Interface edits in a minibinder against a Sphingomonadales carbonic anhydrase

The target surface considered here is a stretch of β-strands bordered by loops and a little helix, on a carbonic anhydrase from Sphingomonadales. The strands present methionine, valine and leucine beside polar amides, while the loops contribute prolines, threonines and aspartates.

Target sequence: MSSAAVASGWAYEGEHGAERWGDLDPAFATCARGTMQSPVDLGEANTTGAVSVSTSYHAAPLAILNNGHTVQANLPGGSTMQSGSKTFRLMQVHFHAQSEHTLNRRHFPLEAHFVHASDTAELAVLGVVFTWGAYSAELQKLIDAAPKTEAGPVEHAEVIFDPAKLLPQGEPGISVYRYMGSLTTPPCTEGVNWHVAVKPVEASEAQMAQLRAIMHDNARPVQPLNGRLLVASL

The binder is a helical design of 78 residues that initially has no reliable placement on the target.

Starting sequence: MRRSRYRELKEMLREDPKRFERFLRRLVASSGSEVFEEILMERFRRYMAAPGDPSDEEAVKEFMTRILNLIQIYFGDA

Here is the predicted structure of the unmutated complex.
């Protein structure tokens, strides 16, 4: 094993915090020098249009990990998101507390990232913000199964996780804010097709507190839009 | 992801693409994921089948970047 396995421990606060990521490792330079970084403030939307995505997500036995920065459920296959003419396949769902994207500079308590790749390995993320409200049975499956410290993936064949149940309900499509951005963790790679659902979903305050106790504060500060096209759905 | 790992894998791809394919298949096996397998191996297949200049540094860089990002996203901070 080369020395790179834990050579630079990045964090969200302190000397290795988010504002320092680009200085920790040459491989992370894009975190400081990139001009198309995520997250952003959605209140800076500069165009409106009818922008939505459709999903065909399927339930699967739960595979869950804690990577020291987030809780992540890995998906085996078959679930997709359609964005314009492109089809993206769902790979994993992970979480941030508080939300990474803001609306008029205000955070939501929690944000889920549904991470997808196309057949050419282009990345697309569907972000869903949460407000406290009704209990979410599906979120609780993740909270109950998540390793409390860095570990996994752990497979729970008896627990069926349905990522569709963490999406806004009631409509055939999901209206979104749409922009081009980046991974929100090092190496902060750009070229990510970002979508953030306009309609929040609900989970109880207690559930969000449980998840935050596992992950701690893991939200990157918002980044400059730098004149990028950010489309708000009508 | 380590800088020297990129160079090692790029050299492997160029000098011994069958060895590079075996590396990818070991990652696929450890993942247990059909979606990871399909995307990773289709991207590799398309790259190897492309009728372009094999010394095209931009094509290699784009391929390597996409593959390494996919690996990082699926395995976390591996």
């Amino acid at each position: 094993m080369s020395s790179a396995a834990v050579a630079s421990g990045w964090a969200y606060e302190g000397e290795h915090g988010a504002e320092r990521w680009g200085d920790l490792d040459p491989a992370f330079a894009t975190c400081a020098r990139g001009t198309m970084q995520s997250p952003v403030d959605l209140g800076e939307a500069n165009t409106t249009g009818a922008v939505s995505v459709s999903t065909s997500y399927h339930a699967a036995p739960l595979a869950i990990l804690n990577n020291g920065h987030t809780v992540q459920a890995n998906l085996p296959g078959g679930s997709t998101m359609q964005s314009g003419s492109k089809t993206f396949r769902l790979m994993q769902v992970h979480f941030h507390a508080q939300s990474e994207h803001t609306l008029n500079r205000r955070h939501f308590p929690l944000e889920a990232h549904f991470v997808h790749a196309s057949d050419t390995a282009e990345l697309a993320v569907l972000g869903v913000v949460f407000t406290w409200g009704a209990y979410s049975a599906e979120l609780q499956k993740l909270i109950d199964a998540a390793p409390k410290t860095e570990a996994g993936p752990v497979e729970h064949a008896e627990v069926i996780f349905d990522p569709a149940k963490l999406l806004p309900q009631g409509e055939p499509g999901i209206s979104v804010y749409r922009y081009m951005g980046s991974l929100t963790t090092p190496p902060c790679t750009e070229g990510v097709n970002w979508h953030v659902a306009v309609k929040p979903v609900e989970a109880s305050e207690a559930q969000m507190a449980q998840l935050r106790a596992i992950m701690h504060d893991n939200a990157r500060p918002v980044q400059p839009l730098n004149g990028r096209l950010l489309v708000a759905s009508l | 992801m380590r800088r020297s790992r990129y160079r090692e894998l790029k050299e492997m791809l160029r000098e011994d693409p069958k060895r590079f394919e075996r590396f990818l298949r070991r990652l696929v096996a450890s993942s247990g994921s059909e979606v990871f397998e399909e995307i990773l191996m289709e991207r590799f297949r398309r790259y190897m089948a492309a009728p372009g200049d094999p010394s095209d540094e931009e094509a290699v860089k784009e391929f390597m970047t996409r593959i390494l990002n996919l690996i990082q996203i699926y395995f976390g901070d591996a």

All structures are models, and every effect on binding is a computed estimate that has not been tested by experiment. Each step is compared with the working design, the best one up to that point. Target residues are marked as such, and all others belong to the binder.

Step 1. Leucine in place of Arg3, with lysine in place of Ser30, gives a predicted gain. The binder now has a defined position, with Leu3 in helix 1 grazing target Asp25, Pro26 and Ala27, and Lys30 in helix 2 making no lasting contact. A compact nonpolar side chain may suit the proline and alanine, although neither edit is tested alone. Both enter the working design.

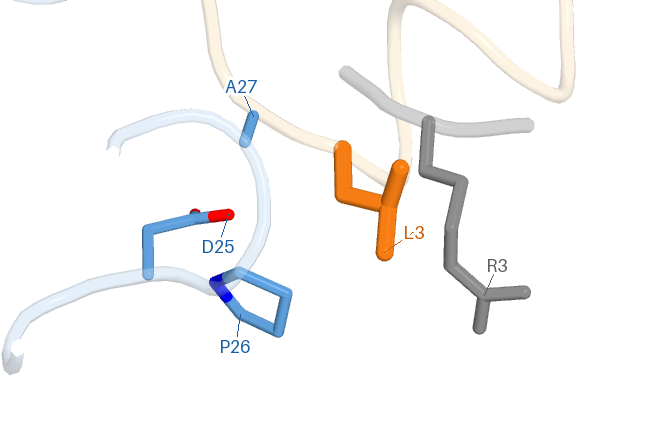
Leucine in place of Arg3 beside target Asp25, Pro26 and Ala27, with the old side chain gray, the new one orange and target residues blue. Dashes in these pictures mark polar contacts in a single prediction; only those that persist from model to model count as bonds in the text.

Step 2. Isoleucine in place of Leu3 and serine in place of Phe36 are computed to be strongly unfavorable. The binder can no longer be placed reliably. Leu3 only brushes the target, whereas Phe36 in helix 3 rests against target Met91, so trading that ring for a small polar group is the likelier cause.

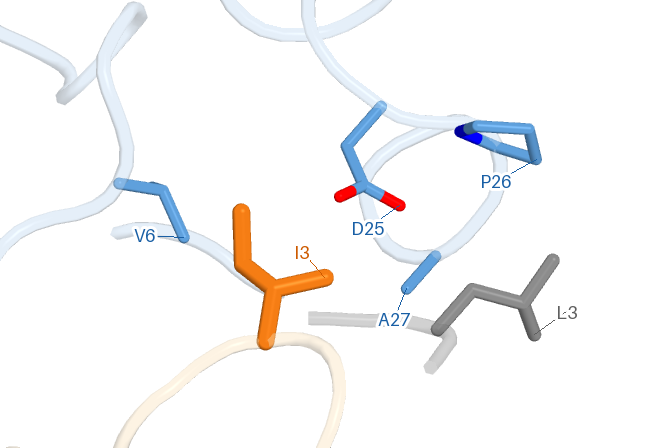
Isoleucine in place of Leu3, overlaid on the earlier pose, with target Val6, Asp25, Pro26 and Ala27.

Step 3. Glutamine in place of Arg66 and alanine in place of Leu70 bring a large predicted loss. In helix 4 of the working design, Arg66 hydrogen-bonds to the backbone of target Thr120 and lies against target Ala121, while Leu70 covers target Met91 and Ala121. The variant has no well-defined binding position, perhaps because the shorter side chains cannot reach these partners.

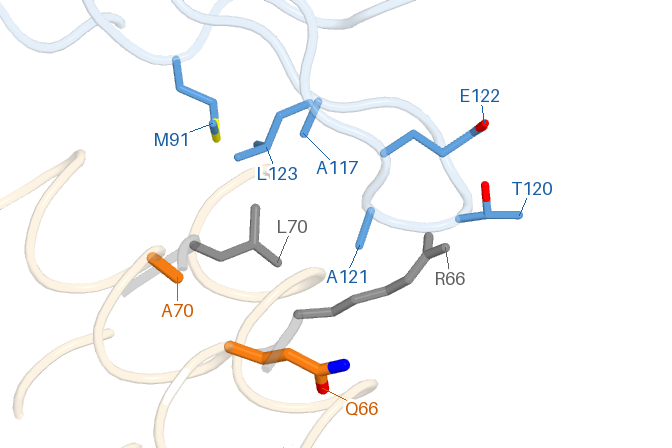
Glutamine in place of Arg66 and alanine in place of Leu70, near target Met91, Thr120 and Ala121.

Step 4. With lysine in place of Ser33 and asparagine in place of Leu70, the design is expected to be a much weaker binder. Its placement becomes uncertain. Ser33, in a loop, hydrogen-bonds to the backbone of target Pro76, an arrangement that a long lysine may not preserve. Asparagine also puts a polar amide where leucine meets the nonpolar target Met91 and Ala121, so either edit could be responsible.

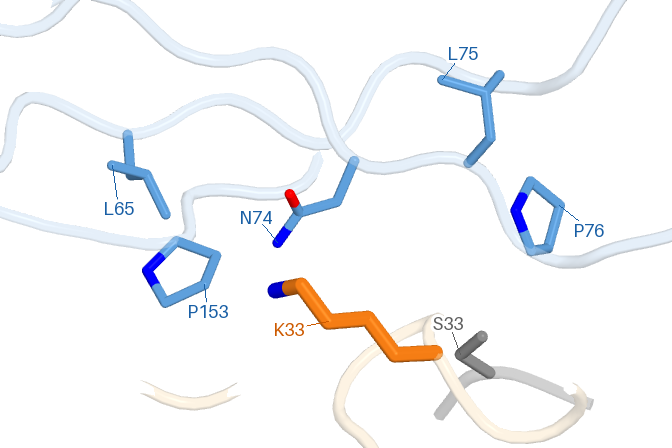
Lysine in place of Ser33, overlaid on the earlier pose, near target Asn74, Leu75 and Pro76.

Step 5. Aspartate in place of Gln72 and methionine in place of Tyr74 produce a large predicted gain. The contacts at these helix 4 positions do not explain it. Residue 72 still skims target Pro187, and Met74 keeps the tyrosine's backbone hydrogen bonds to target Gln72 and Asn74 and its packing against target Asn74 and Met91.

Elsewhere, Arg2 and Ser33 gain hydrogen bonds to the backbones of target Leu24 and Leu75, respectively, and Val35 meets target Met91 as Leu70 leaves it. The flexible methionine may let the binder settle differently, but its share cannot be separated from the aspartate's. Both edits are carried forward.

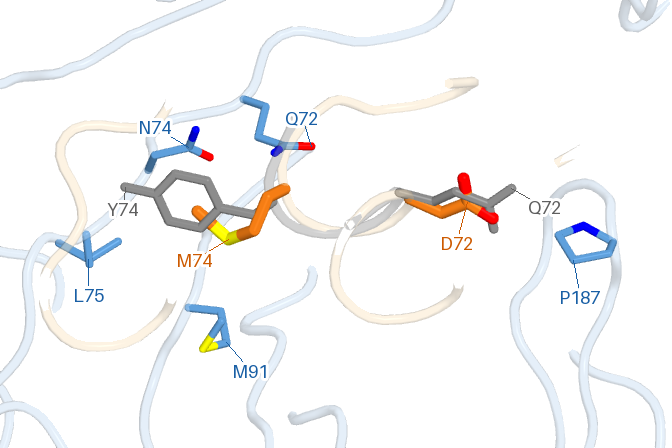
Methionine in place of Tyr74 and aspartate in place of Gln72, with target Gln72, Asn74, Leu75, Met91 and Pro187.

Step 6. For lysine in place of Arg26 and aspartate in place of Ala29, the predicted effect is strongly negative. Neither helix 2 position engages the target before or after, yet Arg2 loses its bond to target Leu24, and Val35 its packing against target Pro76 and Gly77. Aspartate favors helices much less than alanine does, so the effect may pass through the binder's own fold.

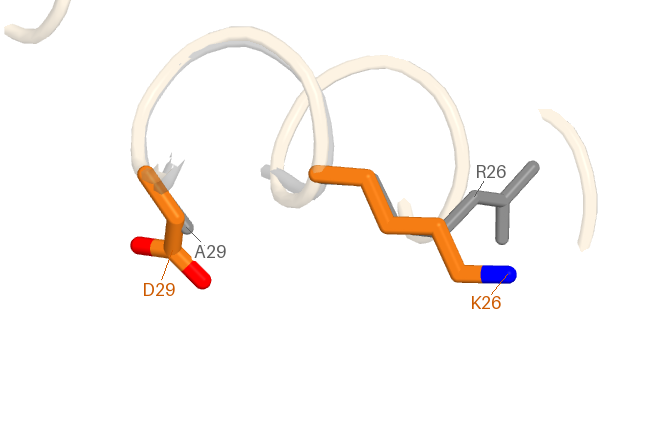
Lysine in place of Arg26 and aspartate in place of Ala29, with no target residue near enough to draw.

Step 7. Glutamate in place of Arg25 and valine in place of Ile73 are predicted to be very harmful. Position 25 in helix 2 stays out of contact. In helix 4, Val73 still touches target Met91, Val115 and Leu123 and keeps the backbone bond to target Gln92, but loses that to target Gln72. Being a carbon smaller, valine may fill this hydrophobic patch less well, though the charge reversal at position 25 could also matter.

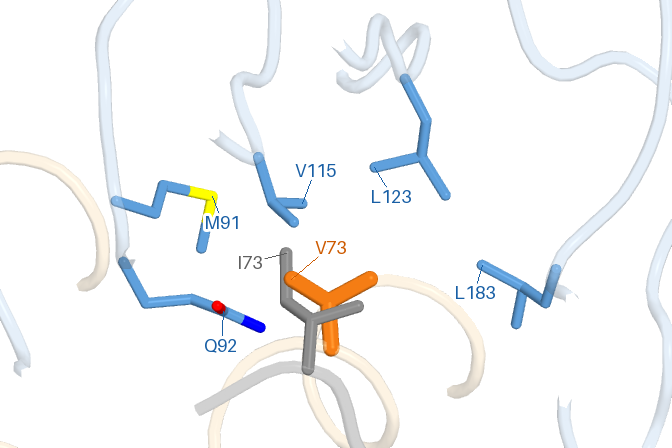
Valine in place of Ile73 among target Met91, Gln92, Val115, Leu123 and Leu183.

Step 8. Leucine in place of Arg43 and alanine in place of Asp53 are computed to be favorable. Arg43 in helix 3 hydrogen-bonds to the backbone of target Asp119 and lies along target Thr120 and Ala121, whereas leucine retains only the threonine contact. Ile39 also leaves target Ala121, and loop position 53 has no stable partner in either form. The contacts therefore offer no clear reason for the gain. The working design takes both edits.

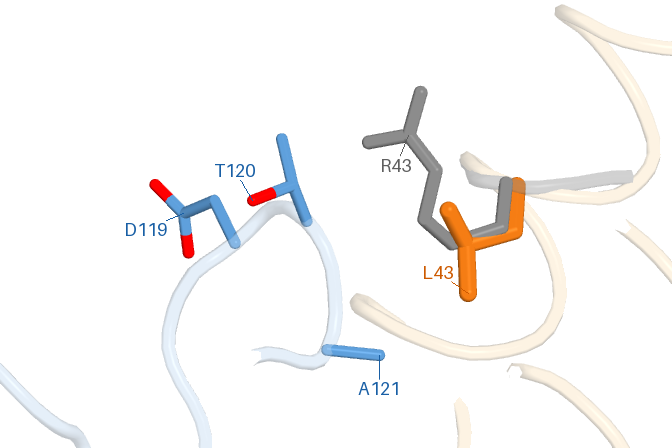
Leucine in place of Arg43 beside target Asp119, Thr120 and Ala121.

Step 9. Phenylalanine in place of Lys30 and glutamine in place of Met74 lead to a large predicted loss. Phe30 sits against target Pro153, which lysine only grazes, and Ile39, Leu43 and Leu70 add packing. Gln74 makes backbone hydrogen bonds but gives up methionine's packing against target Asn74 and Met91, and Ser33 loses its bond to target Leu75. This suggests that nonpolar bulk at position 74, which tyrosine also supplies, matters more than the added contacts.

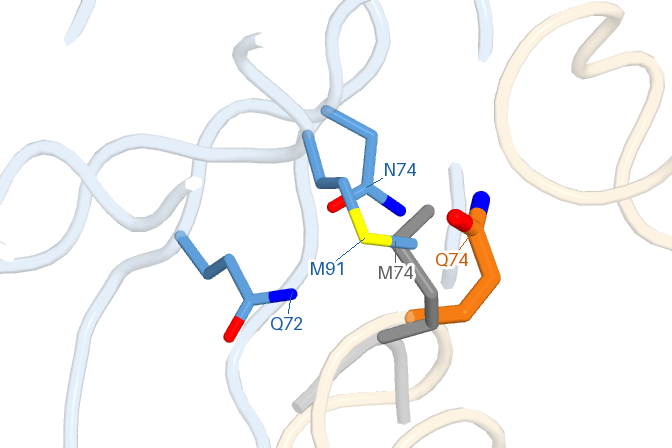
Glutamine in place of Met74, with target Gln72, Asn74 and Met91.

Step 10. Alanine in place of Lys18, with valine in place of Ile73, is expected to make a much weaker binder. Position 18 in helix 2 has no persistent contact either way. Val73 gains packing against target Gln92 and a backbone bond to target Gln72 but leaves target Met91, while Arg2 and Leu43 shed contacts. A repeated loss with a different companion edit points toward the valine.

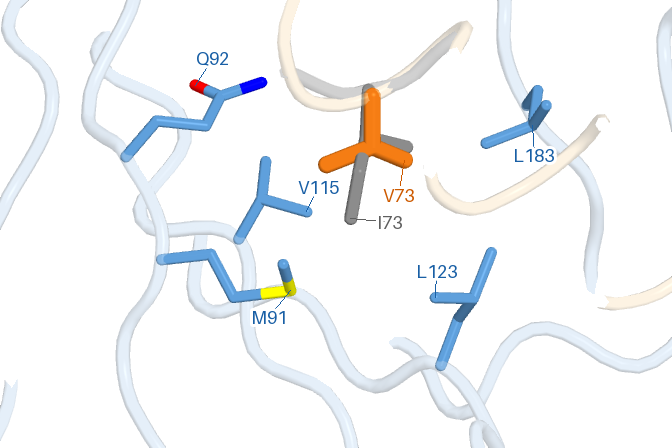
Valine in place of Ile73, shown with target Met91, Gln92, Val115 and Leu123.

Step 11. The predicted effect of tryptophan in place of Val35 and phenylalanine in place of Ala78 is strongly negative. Val35 in helix 3 nestles among target Pro76, Gly77, Arg89 and Met91 and shares a backbone-to-backbone hydrogen bond with the proline. Tryptophan reaches target Gly78 but loses its hold on the proline, probably because the large ring prevents a close approach. At the C-terminus, Phe78 loses alanine's faint contact with target Thr185.

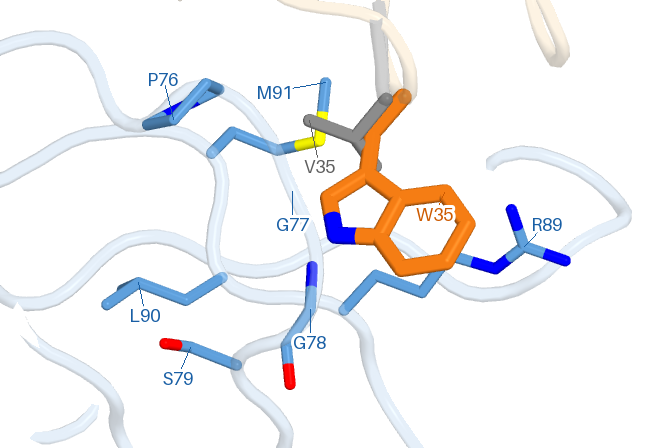
Tryptophan in place of Val35, near target Pro76, Gly77, Gly78, Arg89 and Met91.

Step 12. Phenylalanine in place of Leu43 and histidine in place of Arg66 are computed to be highly unfavorable. Both rings lean on target Ala121, Phe43 keeps the contact with target Thr120, and Asp77 gains a hydrogen bond to target Trp10. However, arginine's bond to the backbone of target Thr120 disappears, and the new packing may be a poor substitute.

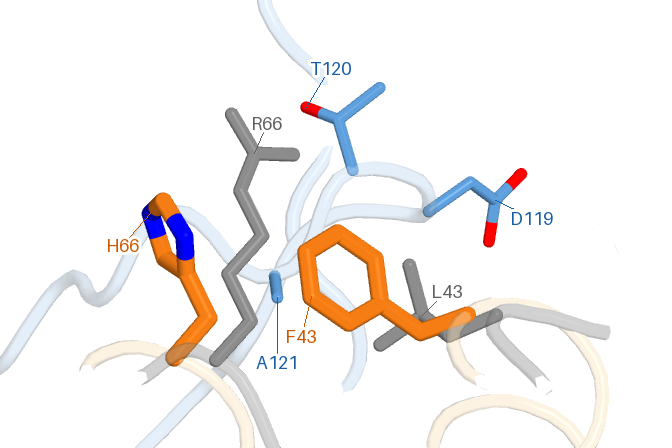
Phenylalanine in place of Leu43 and histidine in place of Arg66, with target Asp119, Thr120 and Ala121.

Step 13. Methionine in place of Glu34 and phenylalanine in place of Arg66 give a large predicted loss. Residue 34 in helix 3 bonds to target Pro76 through its backbone, and that bond survives. Phe66 touches target Ala121 but cannot donate arginine's hydrogen bond to target Thr120, while Val35, Leu43 and Ile73 lose some packing. Together with the glutamine and histidine variants, this suggests a need for a long hydrogen-bond donor at position 66.

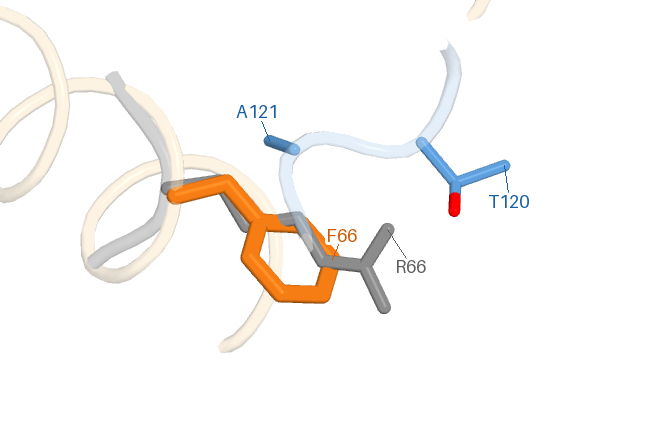
Phenylalanine in place of Arg66 beside target Thr120 and Ala121.

Step 14. Valine in place of Ile73 and leucine in place of Ala78 are predicted to be markedly harmful. Val73 holds target Val115 and Leu123 but falls short of target Met91, and Leu78 loses the light touch on target Thr185. Valine at position 73 has now accompanied a large loss in three pairings, which makes it the probable cause, although it is never isolated.

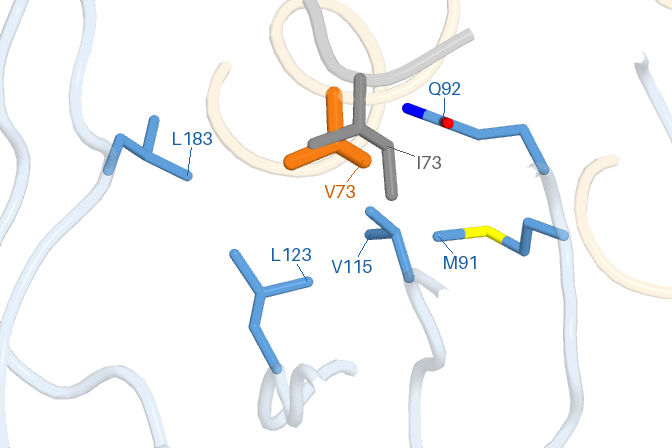
Valine in place of Ile73, surrounded by target Met91, Gln92, Val115, Leu123 and Leu183.

Step 15. With isoleucine in place of Lys30 and phenylalanine in place of Asn69, a much weaker binder is expected. The model finds no dependable position for it. Lys30 scarcely reaches target Pro153, whereas Asn69 in helix 4 lies directly against target Leu123. A bulky ring may crowd that spot, but there are no reliable new contacts to confirm this.

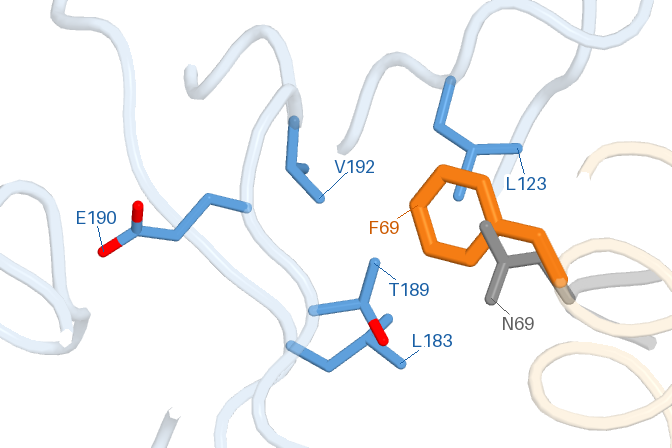
Phenylalanine in place of Asn69, near target Leu123, Leu183 and Thr189.

Step 16. Methionine in place of Phe36 and phenylalanine in place of Ile39 have a strongly negative predicted effect. In the working design, Phe36 covers target Met91, and Ile39, a turn further along helix 3, rests on target Arg89 and Asp119. The variant cannot be placed with confidence even though both replacements are hydrophobic, which suggests that shape matters on this face.

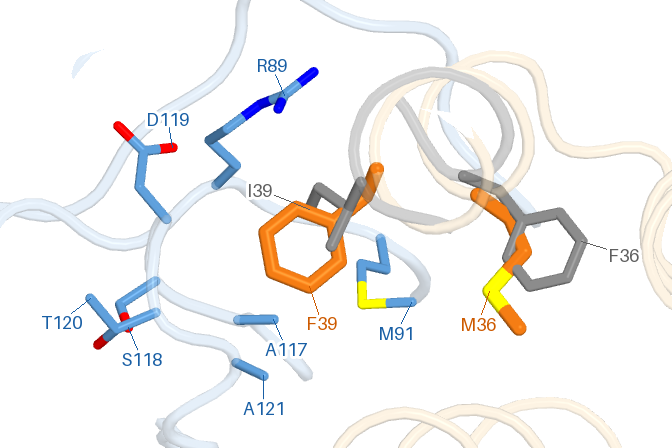
Phenylalanine in place of Ile39 and methionine in place of Phe36, near target Arg89, Met91, Asp119 and Ala121.

Step 17. Tryptophan in place of Arg2 and glutamate in place of Asn69 are computed to be very unfavorable. Arg2, in the N-terminal loop, hydrogen-bonds to the backbones of target Ser8 and Leu24 and forms a salt bridge with target Asp25. Tryptophan instead lies against target Ala27 and Phe28. Glu69 leaves target Leu123 to hydrogen-bond with target Thr189, and Val35 detaches from target Pro76 and Gly77. Either edit might shift the binder away from that loop.

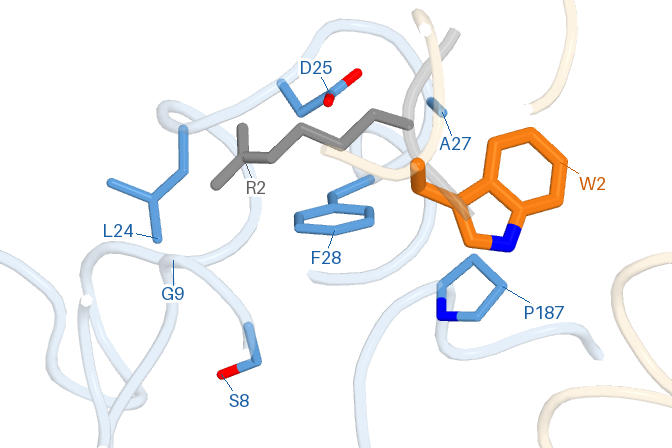
Tryptophan in place of Arg2, near target Ser8, Leu24, Asp25, Ala27 and Phe28.

Step 18. Alanine in place of Arg2 and methionine in place of Gly76 are predicted to be harmless, with no clear gain, so the working design is unchanged. Ala2 keeps none of arginine's contacts, and Leu3 releases target Asp25 and Pro26. Met76, in the C-terminal loop, brushes target Thr185 as well as target Asn67, and Ser31 gains a backbone bond to target Asn74. Unless these additions compensate, Arg2 contributes little, which makes Glu69 the likelier source of the loss in step 17.

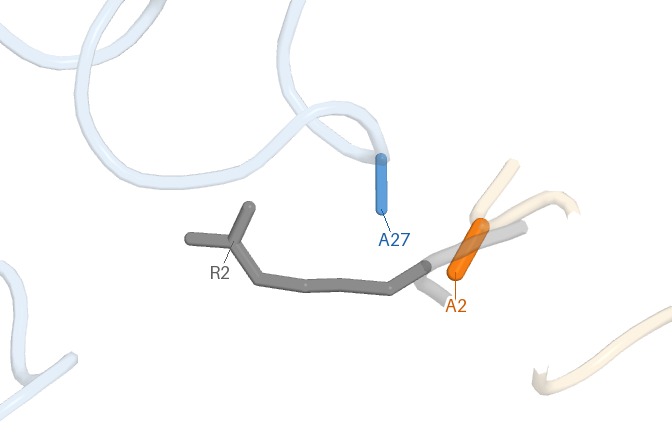
Alanine in place of Arg2, with the earlier binder overlaid on the new pose, beside target Ala27.

The best design overall is the one from step 8, which carries Leu3, Lys30, Leu43, Ala53, Asp72 and Met74. It has a confidently modeled interface and is expected to be a much stronger binder than the starting design.

Final sequence: MRLSRYRELKEMLREDPKRFERFLRRLVAKSGSEVFEEILMELFRRYMAAPGAPSDEEAVKEFMTRILNLIDIMFGDA

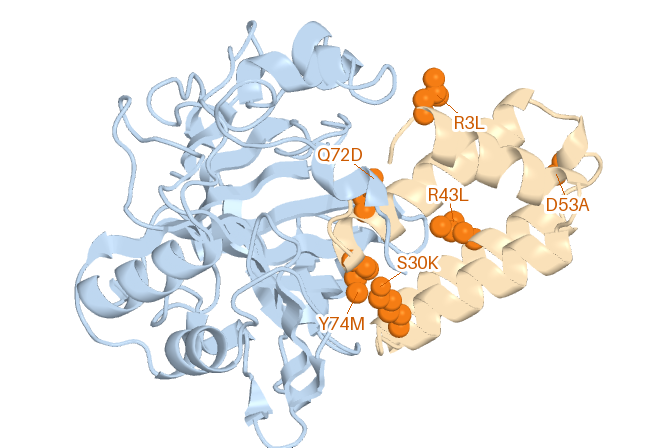
The final complex, with the target pale blue, the binder pale orange and side chains that differ from the start as orange spheres.

The predictions favor a binder whose helices 3 and 4 fit closely around target Met91, Val115 and Leu123. The preferred side chains are a compact valine at position 35, phenylalanine at 36, isoleucine at 39 and 73, leucine at 70 and methionine at 74, the last alongside Asp72. Polar contacts frame this core: the backbones of Glu34 and Val35 bond to target Pro76, Glu38 pairs with target Arg89, and the long Arg66 reaches the backbone of target Thr120. Position 69 does best with its small, neutral asparagine, while the contacts of Arg2 appear dispensable.

The predictions disfavor shrinking Ile73, replacing Arg66, adding bulk at 35, 39 or 69, and putting polar side chains such as serine, asparagine or glutamine at 36, 70 or 74. Because all edits come in pairs, these preferences are inferences, best supported at positions 66, 70 and 73, where different pairings agree.